Scientist: The target is a bacterial CdiI immunity protein domain-containing protein.

Target sequence: MINSFESNFPQMYQFLGAWFSDLDYEDLTYKEVVKNYKKAAKSQEIDLLKLEFKEILTKKTIDYKYISHLSNIYFEDETDLLKWLNEIFVYLEKE

Starting nanobody, numbered sequentially along its chain: DVQLQASGGGSVQAGGSLRLSCVASQNIPEGAYLGWYRQVPGSQRERVALITEDKIKYAGSVEGRFTISRDNAKNSIYLQMNNLKPEDSAVYYCRAVISPGYWGQGTQVTVSS

This is the structural model for those sequences.
């Protein structure tokens, strides 16, 4: 199986692929993207996404090149990706 | 699941106009991203227009000629295409990002000189 990320983290896969990959940074800020996601997604989907974020941030074993491809966002290394994910998670937790 | 039904394509002479429509099977939430993309055989789909709650954006090649709009009461997305050029010929797809992303089936636009 070339890519098991979708199987293990289906909400994160959809979130990164659908909400970020089609956007230019000049279109919206990341905070605005999360705000719009929270207005569009069902509360159950948001809760599952938060659980996936917590697992990913705890394990810290992610392929930053894969995530860069999925999201269409350039990450220099794993540290850069984890920093960004923490920022997004803060936006996701705030109402 | 959300179904998107695209329509309004056809053949026109250069300089003509077409209006594409896309109807969603259910309400489109305010936070959703809505767009029109186009694709010619052998190429990647390219975003032509995007409408969000806050912003409207166009590809540079269509700016000033195309207008995206939404009608929430009708669960519909529109693309008004004016001053069409042969290079606008493509299959046009509507897209709605609601939680996963959804695509319409496509509608062919053919512009002859």
């Amino acid at each position: 199986m070339i890519n098991s990320f979708e199987s293990n983290f289906p909400q994160m896969y959809q979130f990164l692929g659908a909400w970020f990959s089609d956007l230019d940074y000049e279109d919206l800020t990341y905070k605005e993207v999360v705000k719009n996601y929270k207005k569009a997604a069902k509360s159950q989907e948001i809760d599952l996404l938060k659980l996936e974020f917590k697992e990913i941030l705890t394990k810290k074993t992610i392929d930053y090149k894969y995530i860069s491809h999925l999201s269409n966002i350039y990450f220099e290394d794993e540290t850069d990706l984890l920093k960004w994910l923490n920022e997004i998670f803060v936006y996701l937790e705030k109402e | 699941d959300v179904q998107l039904q695209a329509s309004g394509g056809g053949s026109v002479q250069a300089g003509g106009s077409l209006r594409l429509s896309c109807v969603a099977s259910q309400n489109i939430p305010e936070g959703a991203y809505l767009g029109w993309y186009r694709q010619v055989p052998g190429s990647q789909r390219e975003r032509v227009a995007l409408i969000t709650e806050d912003k409207i954006k166009y590809a540079g090649s269509v700016e000033g000629r195309f207008t995206i709009s939404r009608d929430n009461a009708k669960n519909s997305i529109y693309l008004q295409m004016n001053n069409l050029k042969p290079e606008d010929s493509a299959v046009y797809y509507c897209r709605a990002v609601i939680s996963p992303g959804y695509w319409g089936q496509g509608t062919q636009v053919t512009v002859s000189s």

All structures and binding changes here come from computer prediction, not from the lab.

Is predicted binding impaired by D54E+K57R in the nanobody?

Colleague: Not at all; it's predicted to be enhanced. Both mutations sit in CDR2. E54 keeps the salt bridge D54 makes with target K35, and also packs on target L28 and hydrogen-bonds to N36. K57 only grazes the target's acidic E26 and D27, whereas R57 forms salt bridges with both, rests against E26 and hydrogen-bonds to its backbone. Binder L50 and T52 also settle onto the target. Longer reach with unchanged charges probably helps, though the credit can't be divided. This mutant becomes the baseline.

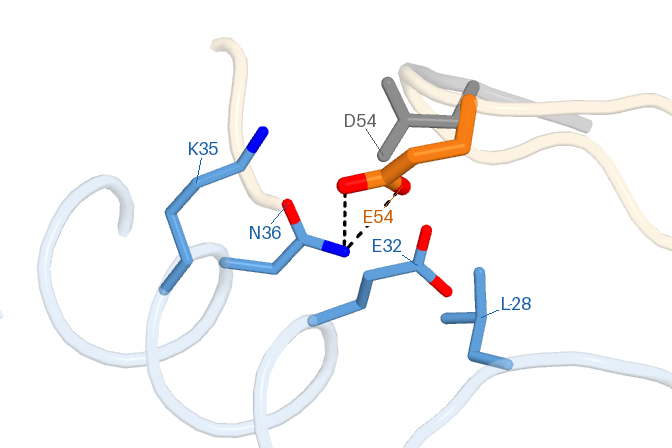
D54E near target L28, E32, K35 and N36, with the old side chain gray, the new one orange and target residues blue. Dashes in these pictures mark polar contacts in a single prediction; the text goes by what most predictions agree on, which may be fewer bonds.

Scientist: Gain, loss or no change from S99G?

Colleague: A predicted gain. In CDR3, S99 hydrogen-bonds to target E45 and, through its backbone, to W19. Glycine keeps only the latter bond, but neighboring binder I98 gains a backbone-to-backbone hydrogen bond with target A41. Glycine's flexibility may let the loop fit more closely, outweighing the loss of the E45 bond, the packing of binder L50 on target D27 and the bridge from binder E54 to target K35. S99G joins the baseline.

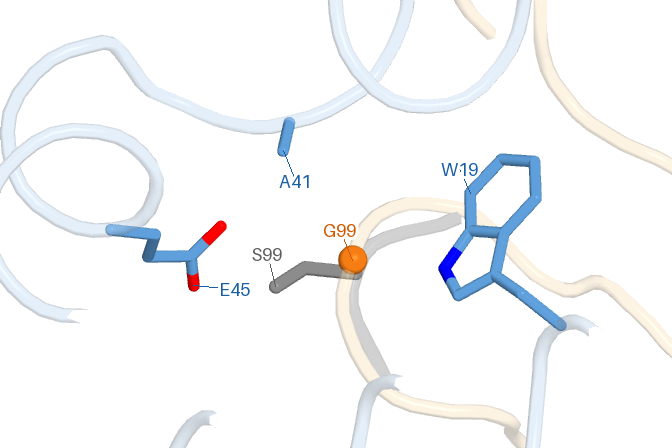
S99G with target W19, A41 and E45.

Scientist: Tell me what P29E does to computed affinity for the target.

Colleague: It lowers predicted affinity sharply. This CDR1 position packs on target A40 as either proline or glutamate, so the contacts don't explain the drop. Proline's rigid ring may hold the loop in a useful shape. P29 stays.

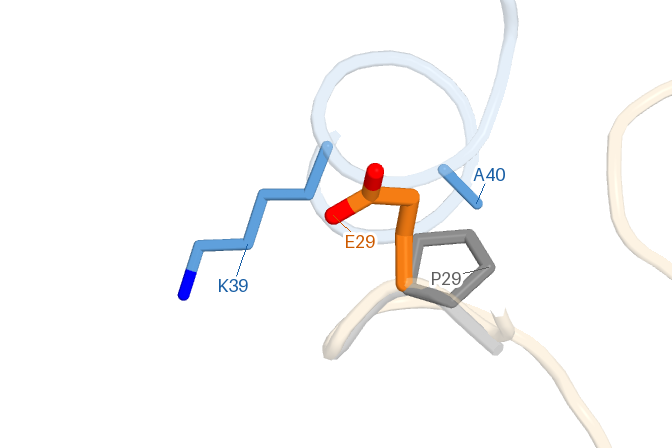
P29E beside target K39 and A40.

Scientist: Is the E30K+Y33L mutant predicted to bind less or more avidly than the baseline?

Colleague: Less avidly, by prediction. In CDR1, E30 just brushes target K39, while K30 has no stable contact and may be repelled by that like charge. Y33 packs on target W19, L23, L28 and N36, but here L33 reaches only W19. Salt bridges from binder R47 to target D27 and binder R95 to target D22 also disappear. Either mutation could be responsible, and neither is kept.

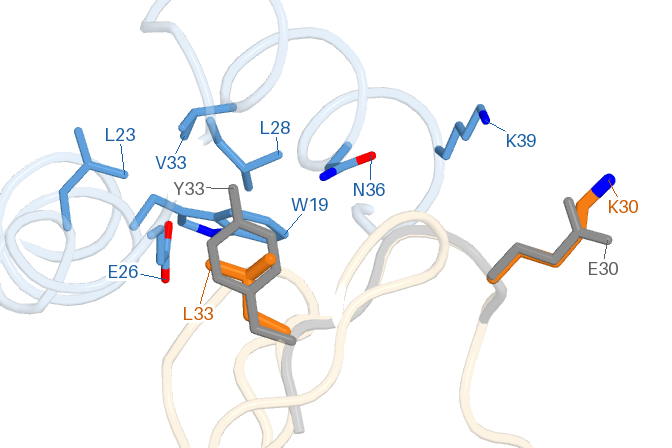
Y33L and E30K among target W19, L23, L28, N36 and K39.

Scientist: Give a verdict on P29Y+G31L: is predicted binding tighter, looser or the same?

Colleague: Far looser, as modelled. In the baseline, P29 rests on target A40, and G31 lightly touches target W19, N36, K39 and A40. The mutant has no reliable placement on the target, so its contacts can't be read. Replacing both proline and glycine with bulky residues could reshape CDR1 or crowd the interface. The baseline stands.

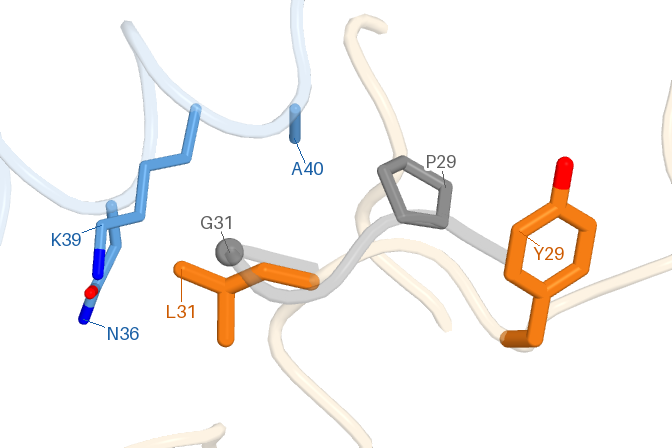
G31L and P29Y near target N36, K39 and A40.

Scientist: Would Y33R+V97I be expected to bind less well than the baseline?

Colleague: Yes, much weaker binding is predicted. R33 still packs on target W19, and gains a hydrogen bond to its backbone and a salt bridge with E26, but gives up tyrosine's packing on L23, L28 and N36. In CDR3, I97 packs on target A18 and W19 just as valine does. Binder R47 shifts its salt bridge from target D27 to D22. A charge on this largely hydrophobic patch may be costly, as may extra bulk at 97. Both are dropped.

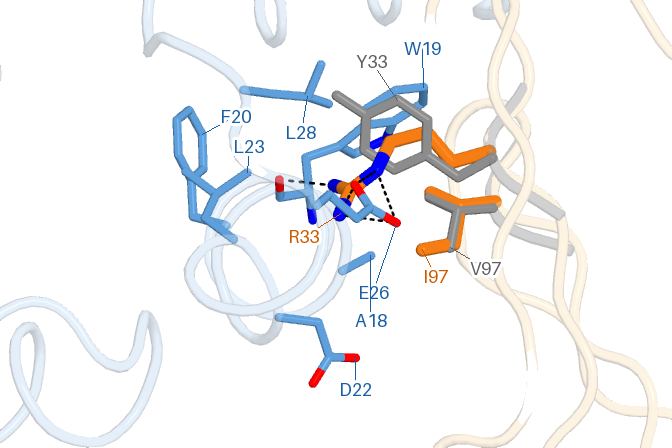
Y33R and V97I with target A18, W19, L23, E26 and L28.

Scientist: Is modelled binding impaired by Y33H+V97A?

Colleague: Yes, severely in the prediction. H33 loses target L23, but keeps W19, L28 and N36, adding V33 and a hydrogen bond to N36. A97 still touches target A18 and W19, yet the backbone bonds from binder I98 to target A41 and binder G99 to target W19 vanish. Alanine may be too small to seat CDR3, or histidine too polar for its patch. The baseline is unchanged.

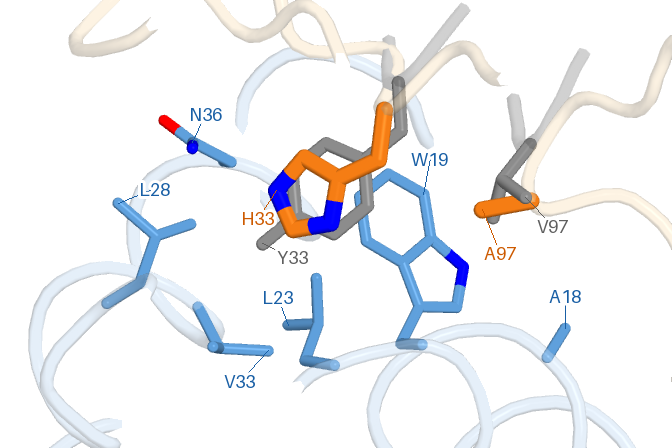
Y33H and V97A with target A18, W19, L23, L28, V33 and N36.

Scientist: Gain, loss or no change from I28L?

Colleague: Essentially no predicted change. Neither isoleucine nor leucine at this CDR1 position makes lasting contact with the target, which probably explains why the swap matters so little. The baseline keeps I28.

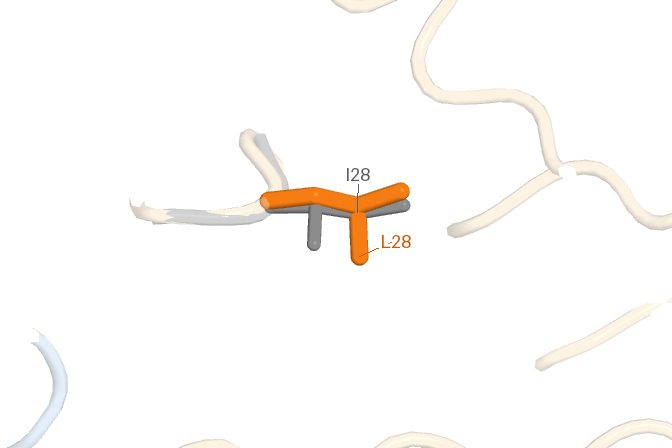
I28L, with no target residue near enough to draw.

Scientist: Tell me what Y33L+I98T does to modelled affinity.

Colleague: It raises predicted affinity. L33 gives up tyrosine's contact with target L28 but holds W19, L23 and N36, a suitable setting for a compact nonpolar side chain. T98 preserves isoleucine's backbone bond with target A41, and binder L50 packs on target D27 again. The contacts don't show which mutation drives the gain. Still, leucine can work at 33, which casts suspicion on E30K in the earlier pairing. Both mutations enter the baseline.

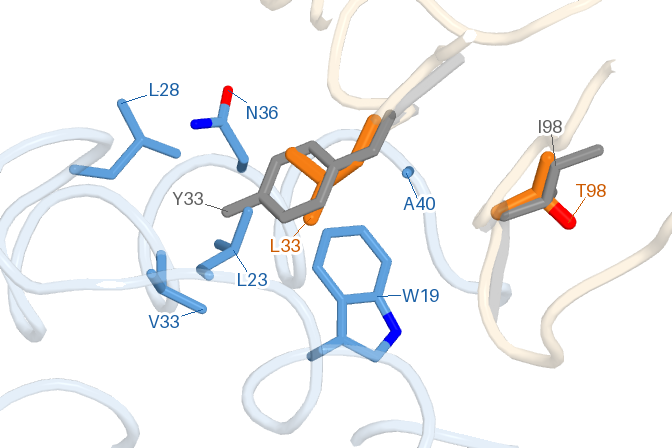
Y33L and I98T with target W19, L23, L28, N36 and A40.

Scientist: Is E53D+E54T expected to bind less or more avidly than that baseline?

Colleague: About equally avidly, as modelled. In CDR2, D53 keeps glutamate's salt bridge with target K39 and adds a hydrogen bond to N36. T54 loses the bond E54 makes to N36 and only skims target L28. Binder G31 gains a backbone bond to N36, while the baseline's bridge from binder E30 to K39 goes, along with some packing by binder L33 and T52. Gains and losses seem to cancel, and the baseline stays.

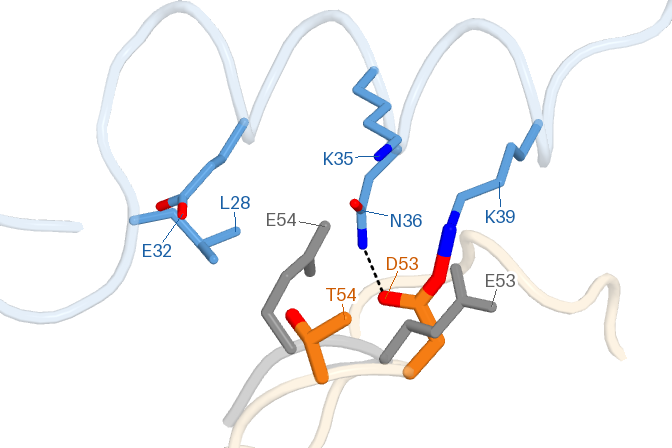
E53D and E54T near target L28, K35, N36 and K39.

Scientist: And the computed verdict on K55W: tighter, looser or the same?

Colleague: Predicted to be much looser. K55 in CDR2 packs on target D27 and hydrogen-bonds to the backbone of E26 and D27. Tryptophan packs on D27 and L28 but makes neither bond, and binder E30, L33 and L50 lose contacts too. This acidic loop apparently prefers a slender, positive hydrogen-bond donor to a large ring. K55 remains.

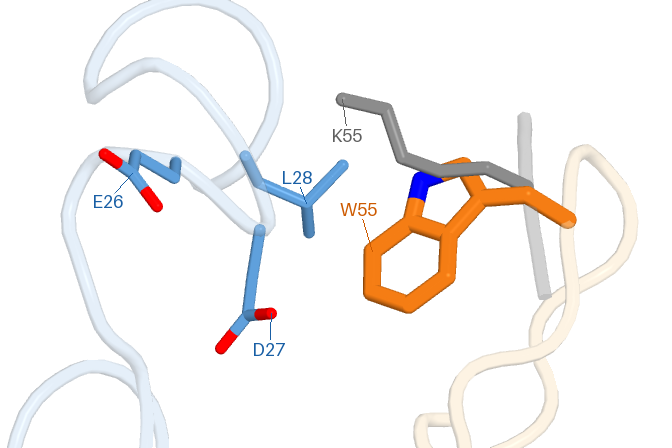
K55W against target E26, D27 and L28.

Scientist: Would L33R be predicted to bind less well than the baseline?

Colleague: Yes, far weaker binding is expected. Leucine packs on target W19, L23 and N36, whereas the arginine mutant yields no trustworthy binding arrangement. With arginine introduced alone this time, the case is stronger that this patch resists a long, charged side chain. L33 is retained.

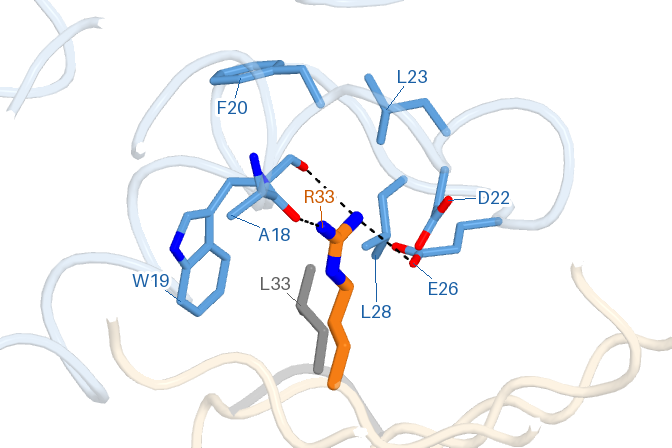
L33R among target W19, L23, E26 and L28.

Scientist: Is computed binding impaired by R95I?

Colleague: Yes, heavily, by prediction. R95 in CDR3 forms a salt bridge with target D22. Isoleucine is shorter and uncharged, and finds no steady partner. Binder E30, T52 and K55 also lose contacts, suggesting that the bridge helps position the whole nanobody. The baseline keeps R95.

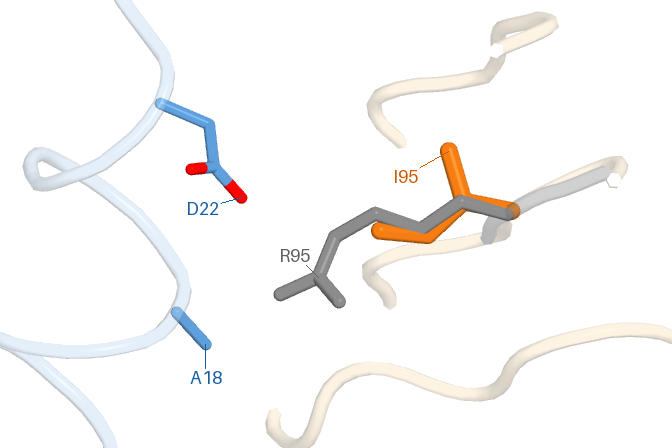
R95I near target A18 and D22.

Scientist: Gain, loss or no change from R57S+G99F?

Colleague: A large predicted loss. In the baseline, R57 bridges to target E26 and D27, and the G99 backbone bonds to target W19. The mutant can't be placed with confidence. Serine lacks arginine's charge and reach, and phenylalanine may crowd CDR3, but their effects can't be separated. Neither is adopted.

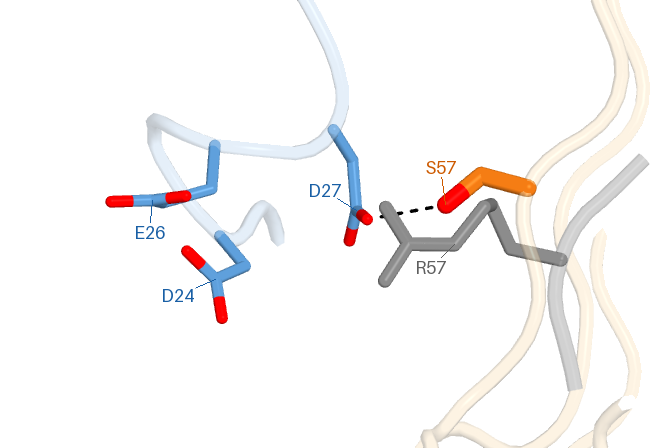
R57S near target D24, E26 and D27.

Scientist: Tell me what V97L does to predicted affinity.

Colleague: It greatly lowers computed affinity. Valine packs on target A18 and W19; with leucine, no dependable complex emerges. The site probably demands a close fit in size and shape. Isoleucine and alanine also appear in poorly faring mutants, though alongside mutations at 33. V97 stays.

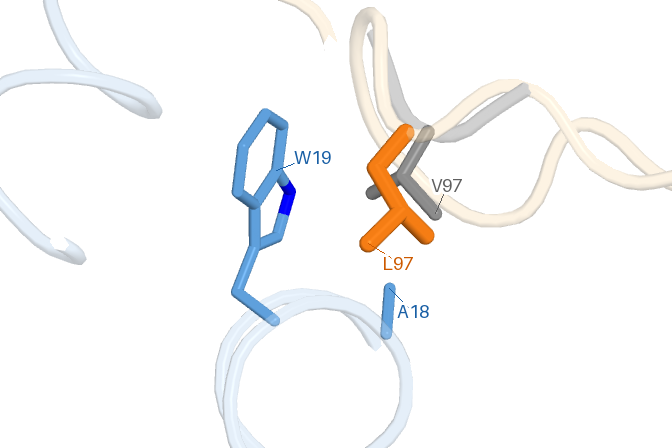
V97L beside target A18 and W19.

Scientist: Is E30D expected to bind less or more avidly than the baseline?

Colleague: About equally avidly, by prediction. The shorter aspartate loses E30's salt bridge with target K39 and makes no persistent contact. That bridge seems dispensable, perhaps because binder E53 also pairs with K39. The baseline keeps E30.

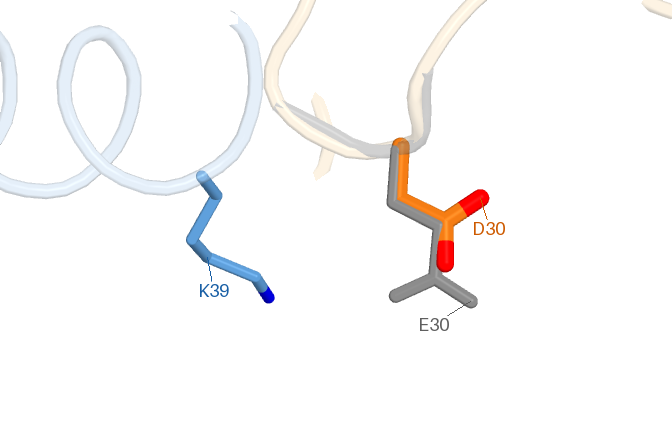
E30D near target K39.

Scientist: Which design comes out best overall?

Colleague: The one carrying Y33L+D54E+K57R+I98T+S99G. It is predicted to bind far better than the starting nanobody, with a confidently modelled interface.

Its sequence is: DVQLQASGGGSVQAGGSLRLSCVASQNIPEGALLGWYRQVPGSQRERVALITEEKIRYAGSVEGRFTISRDNAKNSIYLQMNNLKPEDSAVYYCRAVTGPGYWGQGTQVTVSS

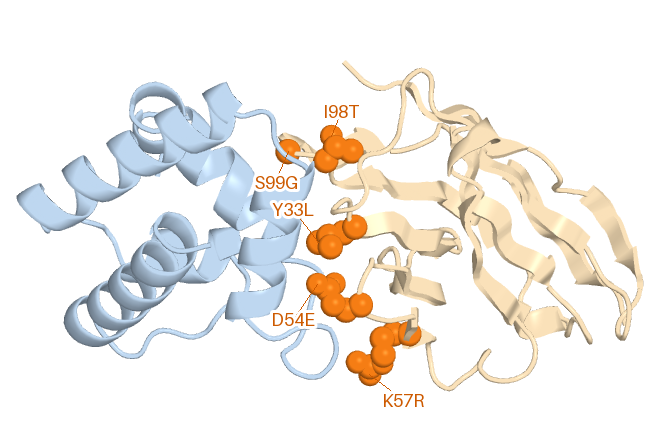
The final complex, with the target pale blue, the binder pale orange and side chains that differ from the start as orange spheres.

Scientist: What does this target want from a binder?

Colleague: The predictions favor positive side chains facing its acidic loop: binder R95 at target D22, and K55 and R57 at E26 and D27. Framework Y37 and R47 also engage that loop, though neither is varied here.

On the hydrophobic surface around target A18, W19 and L23, they favor valine at binder position 97 and an uncharged packing residue at 33, with leucine in the best design. Nearby, glycine at 99 suits a CDR3 that bonds through its backbone to target W19 and A41. Proline is preferred at 29, against target A40.

There seems to be more freedom near target N36 and K39, where binder 30 and 53 accept either acidic residue and 54 accepts threonine alongside D53. The predictions argue against arginine at 33, leucine at 97, glutamate at 29, bulky replacements at 29 and 31 together, and trading the positive charge at 55 or 95 for a hydrophobic side chain.